# Fitting an antibody to a cupin domain

The site on this target, a cupin domain-containing protein from Hyphomicrobiales, poses a mixed chemical problem. Loops rich in arginine and glutamate lie beside a nonpolar patch of alanine, isoleucine and proline. A binder has to cover the patch while leaving the charges with either water or a polar partner.

The target sequence is: MTGASQTVITRAEERPREAWDDPAKGSVAWHTLFSADITPTDSLSAGIAILPPGGTNPPHRHAEAELYFILEGNGVLTVDGLESPVGKGAAIFIPGQAWHSLRNEGDAELRLFYVFPTGRFSDVIYEFSD

The starting antibody Fv is: VH: EVQLQESGAELMKPGASVKISCKATGYDITDYKMEWIKQRPGHSLEWIGEIYVDSGTTYYNEKVKGKVTFTADASSNTAYMQLSSLTSEDSAVYYCARFDSLTAYWGQGTTLTVSS VL: DIELTQSPATLSVTPGDSVSLSCRASQSVNGWLHWYQQKSHESPRLLIKYATVLQSGIPSRFSGSGSGTDFTLSINSVETEDFGVYFCQQDLNHPFTFGGGTKLDIK

In silico complex, binder last:
């Protein structure tokens, strides 16, 4: 059934910081805001991702399309080899299966809101290049 | 200019409680989290925990669970740390700090001495 | 908890020497590692943020390097004002943790 999905209001500081435990997967860290294994929600998972200065979210892809909204900072987004500068206020749609990466060449944190069209973040299967 | 001013040194007896204050100037404490750090003489720095002043959300190092309580008063722009049931192990310098994406601000430290 | 192990514990040098201080994390901290200097009776002073970013007002003789689990603070041509204790710190995961410190003594 639809389960008991509810309105949830939350913020990054109410979630632990998470990261890949493999340094080859970059320096990105995130706070999961919504995922059905954590919150009484469905259909979408979302969070706040953070790249430290000089940090990366290296090339990866997944079946699902993804949204980014840049909250703070500036970076370089690469999608299927095409580089685009992105900064505060940019809304970004990344097609499913597209290879994409993000790098922070600045001296402040790059922070963004991300959304997946799956109820659980763990359902998104990452493929990293190399 | 951001400054964190802590309350003065404390000399306490075992079993008592103490409340250390950290007054911020140059910014609104509801806009940033406040960190608390302990340093015993001859030891490294030890993270006690943090408070997100606007929501009241707190995180404590498990090692100090039940010992420490964080509070804050937005109207006086002041954060507080209360330690209870004091022992000689609580004798240390206690810092408040704000860790920023660009820098870090530290209080001057509050020396707590618990006489046995 | 992420344990940070610093080495050596004490390092005695002559002004003008160049030194390297090591910090090793028990698991990857993904560049979320910072370096502090603490002089006697003073609050810690941030030197390097995000492993490599030199802080404003810190002399250029200080630099940081490393990634993943292995990090280094380097001081080129040590000056007498550089003596004190150096700590690494991670803020990737709660609890935030500090290394045990490296004491830099002048010979």
């Amino acid at each position: 059934m639809t389960g008991a999905s509810q309105t949830v209001i939350t913020r990054a500081e109410e979630r632990p910081r998470e990261a890949w435990d493999d340094p080859a997967k970059g320096s990105v860290a995130w706070h999961t805001l919504f995922s059905a294994d954590i919150t009484p929600t469905d259909s979408l998972s979302a969070g706040i991702a953070i790249l430290p200065p000089g940090g990366t979210n290296p090339p990866h892809r997944h079946a699902e399309a993804e949204l980014y909204f840049i909250l703070e900072g500036n970076g370089v987004l690469t999608v299927d080899g095409l580089e685009s500068p992105v900064g505060k206020g940019a809304a970004i749609f990344i097609p499913g299966q597209a290879w994409h990466s993000l790098r922070n060449e600045g001296d402040a944190e790059l922070r963004l809101f991300y959304v997946f069209p799956t109820g659980r973040f763990s359902d998104v299967i990452y493929e990293f290049s190399d | 200019e951001v400054q964190l001013q802590e309350s003065g040194a404390e000399l306490m007896k075992p079993g008592a409680s103490v409340k250390i204050s950290c007054k911020a100037t140059g910014y609104d404490i509801t806009d940033y989290k406040m960190e608390w750090i302990k340093q015993r003489p001859g030891h490294s720095l030890e993270w006690i925990g943090e408070i997100y002043v606007d929501s009241g959300t707190t995180y404590y190092n498990e090692k100090v669970k039940g010992k420490v309580t964080f509070t804050a008063d937005a109207s006086s722009n002041t954060a507080y740390m209360q330690l209870s049931s004091l022992t000689s192990e609580d004798s240390a310098v206690y810092y408040c700090a704000r860790f920023d994406s660009l820098t870090a601000y530290w209080g001057q430290g509050t020396t707590l001495t618990v006489s046995s | 908890d992420i344990e940070l192990t610093q080495s050596p514990a004490t390092l005695s040098v002559t002004p003008g020497d160049s030194v390297s201080l090591s910090c090793r994390a028990s698991q990857s901290v993904n560049g979320w590692l910072h370096w502090y200097q603490q002089k006697s009776h003073e609050s810690p002073r941030l030197l390097i943020k995000y492993a490599t970013v030199l802080q404003s007002g810190i002399p250029s003789r200080f630099s940081g390097s490393g990634s993943g689990t292995d990090f280094t603070l380097s001081i080129n041509s040590v000056e007498t004002e550089d003596f004190g204790v150096y700590f690494c710190q991670q803020d990737l995961n709660h609890p935030f943790t500090f290394g045990g410190g490296t004491k830099l003594d002048i010979k």

All structures and binding outcomes here are predictions, with no laboratory measurement behind them. Numbering is sequential along each chain. Binder residues are marked VH or VL, and unmarked residues belong to the target. Each mutant is built on the running best, initially the starting design, and compared with it.

1. VH takes Y to I at position 59 and L to S at position 102, and VL takes Y to F at position 50. Computed binding goes down sharply. VL Y50 normally lies against P52, P53 and E109, hydrogen bonding to the last, while the two VH residues make little contact. Losing that tyrosine's hydroxyl is a plausible cost, but the mutant has no reliable modelled pose to check.

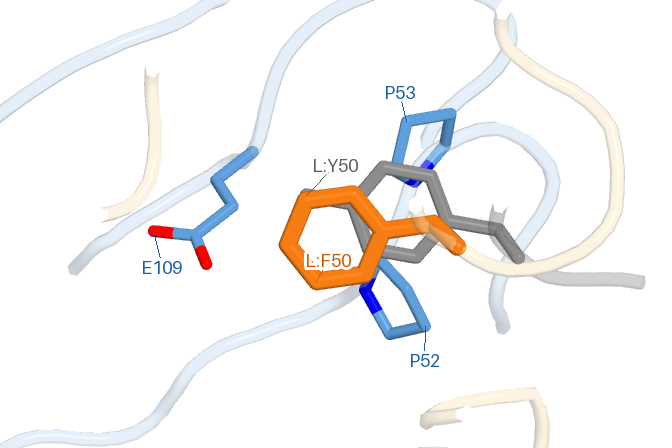
VL Y to F at position 50 beside P52, P53 and E109, with the old side chain gray, the new one orange and target residues blue. Throughout, dashed lines are the polar contacts of just the one model drawn; the description keeps to bonds found in a majority of the models.

2. The only replacement is W to F at VL position 32, and it is expected to hurt badly. VL W32 covers R17, A29, I50 and P52 and hydrogen bonds to the S27 backbone. Phenylalanine is smaller and lacks the ring NH. With no convincing complex emerging, the rest of this interface apparently cannot make up the difference.

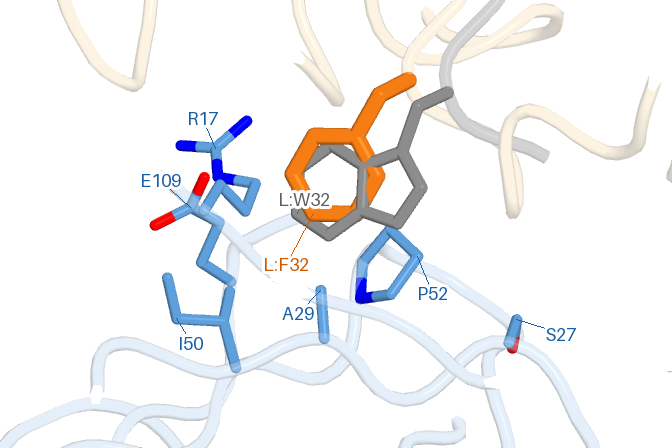
VL W to F at position 32, among R17, S27, A29, I50 and P52.

3. This mutant combines T to V at VH position 57, L to D at VH position 102 and T to K at VL position 52. Computed binding goes down. The valine rests against E14, which the threonine only grazes, and the other two positions make no lasting target contact before or after. These contacts do not explain the decline.

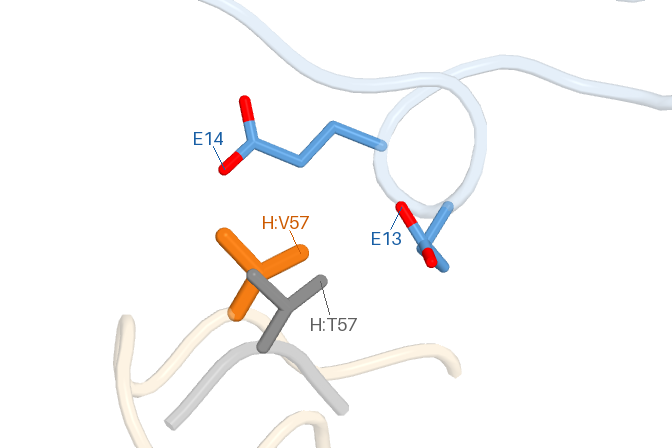
VH T to V at position 57, near E13 and E14.

4. In VH, Y to I at position 52 and D to Q at position 54 accompany Y to F at VL position 50. Together they are expected to hurt greatly, and the binder's placement becomes uncertain. The replacements remove a ring lying on E13, a charge paired with R11 and a hydroxyl available to E109, respectively. Any of these could matter.

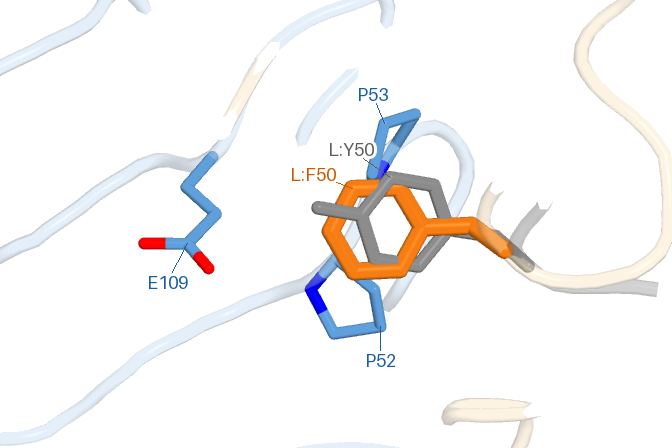
VL Y to F at position 50, with P52, P53 and E109.

5. With T to V at VH position 57, W to F at VL position 32 and N to F at VL position 93, computed binding goes up. VL F32 keeps only A29 and P52 of the tryptophan's partners, but VL F93 trades a hydrogen bond to the R17 backbone for packing along R17, E18 and A19. VH V57 meets E13. Elsewhere, VH S55 gains contact with R11 and a hydrogen bond to E13, and VL V53 reaches D107. Since VL F32 alone is unfavorable, one or both companion replacements presumably compensate. This mutant becomes the running best.

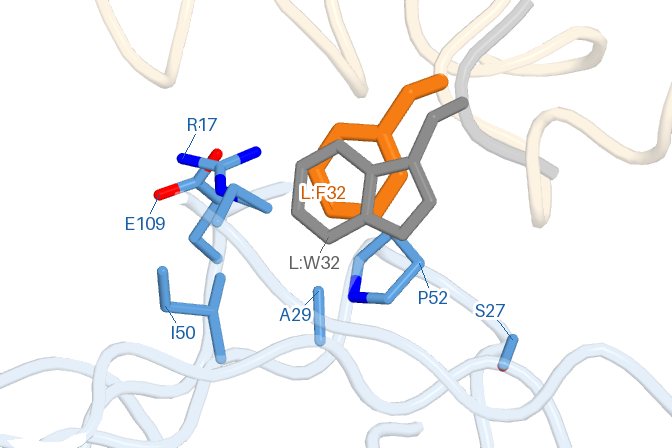
VL W to F at position 32, shown with R17, A29, I50 and P52.

6. VL receives N to D at position 30, F to G at position 32 and L to G at position 92. Computed binding goes far down, leaving no trustworthy pose. The glycines remove the ring on A29 and P52 and a leucine that brushes R17 and A29, while the aspartate puts a charge beside S27. Lost packing and floppier loops are both reasonable suspects.

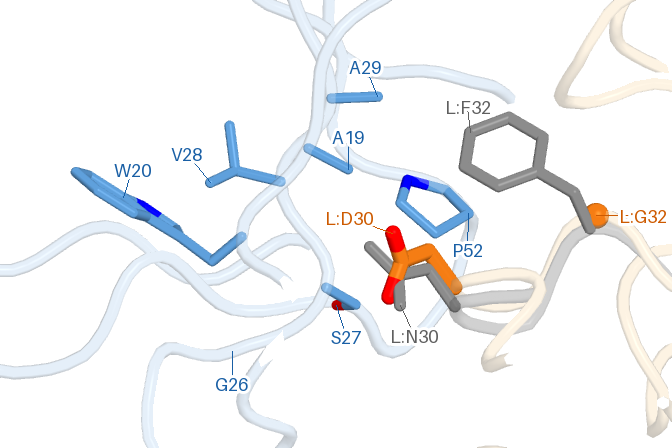
VL F to G at position 32 and N to D at position 30, overlaid on the earlier pose near S27, A29 and P52.

7. S to T at VH position 55, V to G at VH position 57 and V to P at VL position 53 are expected to hurt severely. In the running best, VH S55 touches R11 and hydrogen bonds to E13, VH V57 also meets E13, and VL V53 sits against P53 and D107. Glycine and proline may reshape their loops, though no dependable structure confirms this.

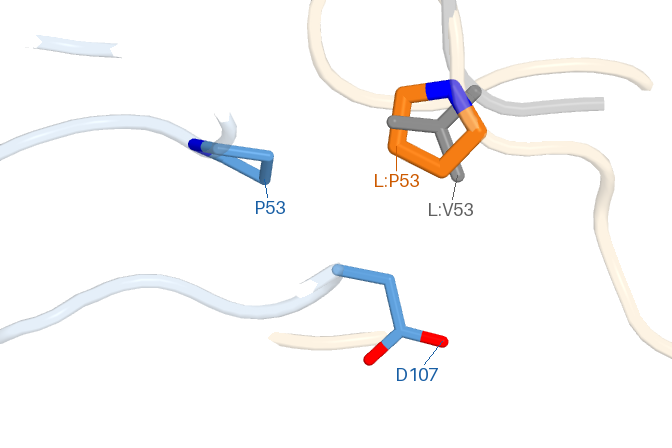
VL V to P at position 53, beside P53 and D107.

8. Here S to W at VH position 101 joins Y to L at VL position 50 and F to W at VL position 93. Computed binding goes down steeply, and the pose is unresolved. VH S101 and VL Y50 both contact E109, so enlarging one and removing the other's hydroxyl may spoil that fit. Tryptophan might also sit less well along R17, E18 and A19.

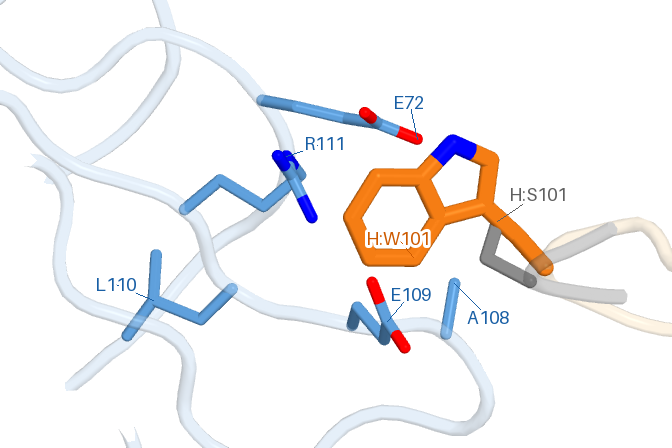
VH S to W at position 101, overlaid on the earlier pose near A108, E109 and R111.

9. VH takes Y to W at position 52 and S to E at position 55, with Y to L at VL position 50. The set is expected to hurt a great deal. Both original VH residues contact E13, which could clash with a larger ring or repel a glutamate. Leucine, meanwhile, cannot reproduce the VL Y50 hydrogen bond to E109. No clear pose is available to separate these possibilities.

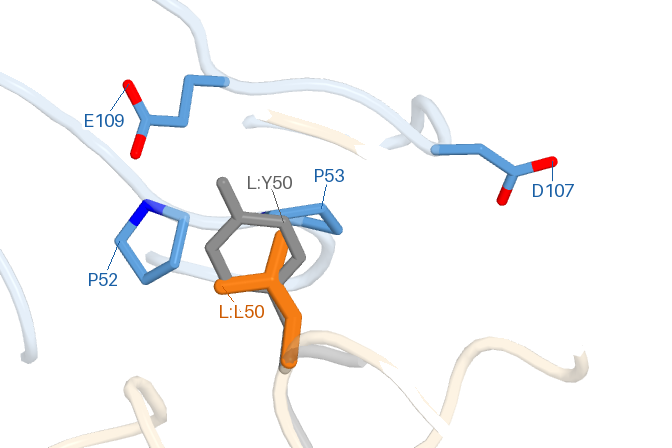
VL Y to L at position 50, overlaid on the earlier pose with P52, P53, D107 and E109.

10. On its own, F to I at VL position 32 sends computed binding far down. The phenylalanine lies on A29 and P52, whereas the isoleucine mutant cannot be placed reliably. Both side chains are nonpolar, so shape probably matters: a branched chain seems a poor substitute for a flat ring.

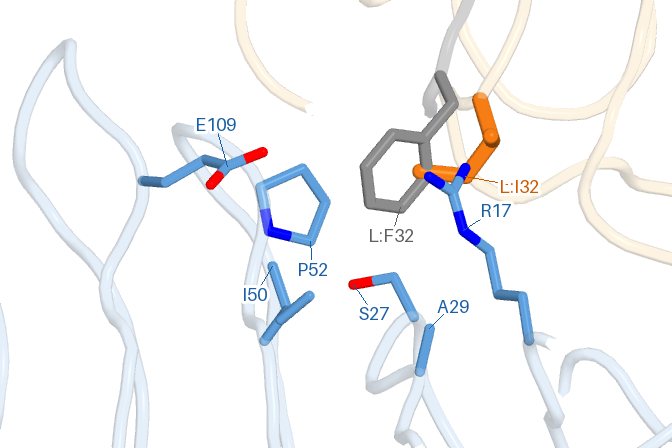
VL F to I at position 32, among R17, A29, I50 and P52.

11. The replacements are S to R at VH position 55, S to T at VH position 101 and N to D at VL position 30. Computed binding goes down heavily, with no settled pose. Arginine brings positive charge near R11, threonine adds bulk by E109, and aspartate alters the residue touching S27. The blame cannot be pinned on one.

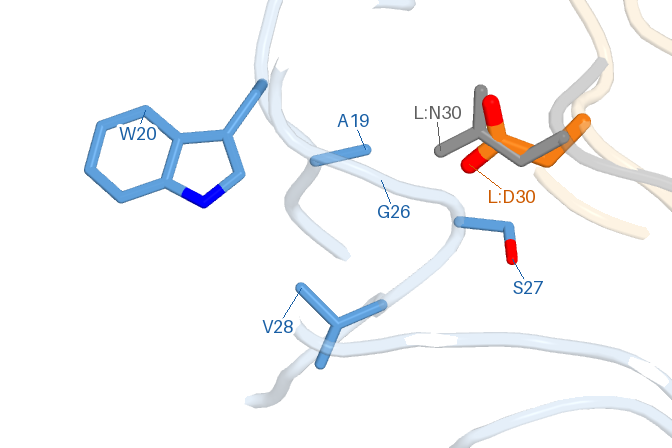
VL N to D at position 30, near G26, S27 and V28.

12. S to L at VH position 101 comes with N to R at VL position 30 and F to Y at VL position 32. The combination is expected to hurt markedly. Each side chain grows at an existing contact: the first at E109, the second at S27, the third at A29 and P52. Crowding is possible, but the modelled complex is too uncertain to show it.

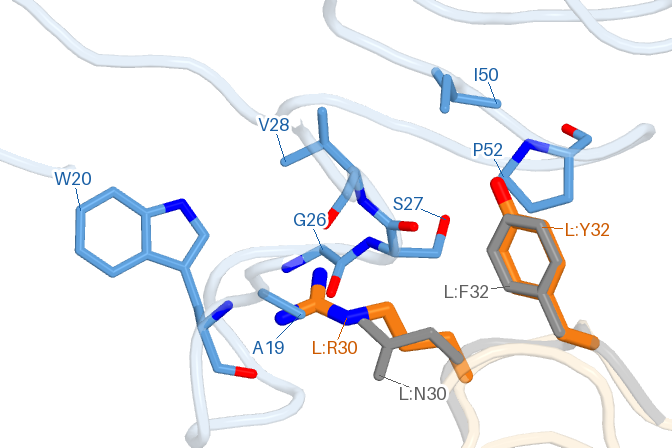
VL F to Y at position 32 and N to R at position 30, overlaid on the earlier pose near S27, I50 and P52.

13. With D to E at VH position 54 alone, computed binding goes up. The aspartate forms a salt bridge with R11, yet the glutamate, one methylene longer, only skims that arginine in this model. The contacts do not account for the gain. VH E54 is carried into the running best.

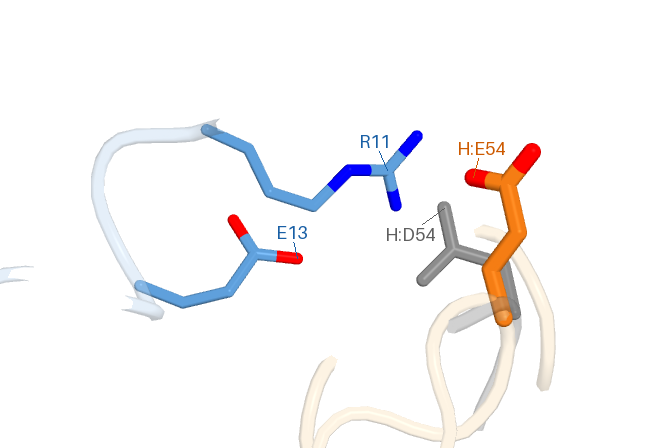
VH D to E at position 54, beside R11 and E13.

14. VL takes N to L at position 30, V to I at position 53 and L to E at position 92. Computed binding goes down a long way, and no credible pose remains. Beforehand, VL N30 touches S27, VL V53 rests on P53 and D107, and the VL L92 backbone hydrogen bonds to R17. Glutamate near an arginine looks attractive, but offering that charge is not enough in this combination.

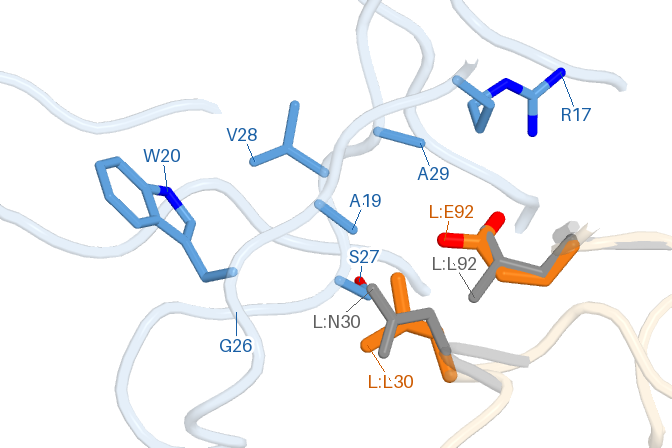
VL N to L at position 30 and L to E at position 92, overlaid on the earlier pose near R17, S27 and A29.

15. VH receives K to V at position 33, Y to F at position 52 and L to E at position 102. These are expected to help. VH V33 packs against E13, where lysine has no steady contact, and VH F52 spreads from E13 to R11 and E14 as well. The hydrogen bonds of VH S55 and VH Y59 shift from E13 to E14. VH position 102 loses contact with A108, and VL L92 loses its backbone bond to R17. A closer fit around E13 and E14 may outweigh those losses, though no single replacement can claim the credit. All three are kept.

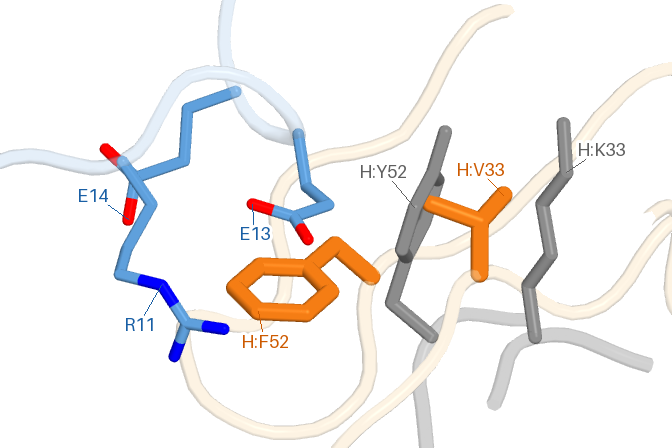
VH Y to F at position 52 and K to V at position 33, with R11, E13 and E14.

Mutant 15 is the overall best, carrying forward the replacements of mutants 5 and 13. Its computed binding is far above the starting design's, and its interface is modelled with confidence.

Its sequence is: VH: EVQLQESGAELMKPGASVKISCKATGYDITDYVMEWIKQRPGHSLEWIGEIFVESGVTYYNEKVKGKVTFTADASSNTAYMQLSSLTSEDSAVYYCARFDSETAYWGQGTTLTVSS VL: DIELTQSPATLSVTPGDSVSLSCRASQSVNGFLHWYQQKSHESPRLLIKYATVLQSGIPSRFSGSGSGTDFTLSINSVETEDFGVYFCQQDLFHPFTFGGGTKLDIK

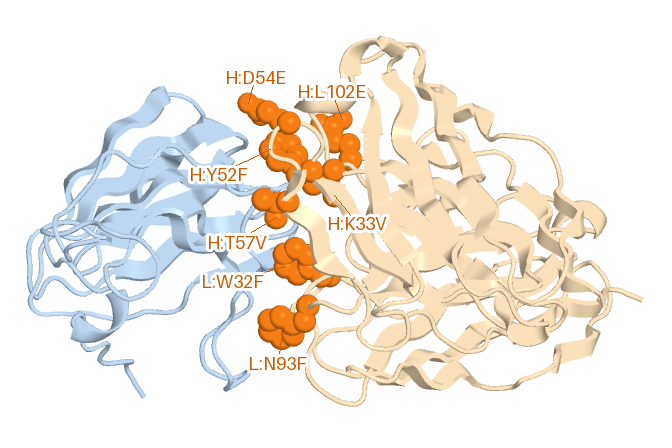
The final complex, with the target pale blue, the binder pale orange and side chains that differ from the start as orange spheres.

So what does this target want? On the nonpolar patch, the predictions favor aromatic rings: VL F32 over R17, A29, I50 and P52, and VL Y50 on P52 and P53 with a hydrogen bond to E109. Phenylalanine at VL position 32 succeeds only in designs that also carry VH V57 and VL F93, whose ring runs along R17, E18 and A19.

Around the charged loops, they favor acids opposite the arginines, with nonpolar packing alongside. In the final model, VH E54 forms a salt bridge with R11, as does VL D91 with R17. VH V33, VH F52 and VH V57 pack around E13 and E14, while VH S55 and VH Y59 hydrogen bond to E14.

The clearest thing to avoid is losing the ring at VL position 32. The predictions also lean against replacing VL Y50 or VL N30 and against enlarging VH S55 or VH S101, although those warnings come only from mutants with several replacements.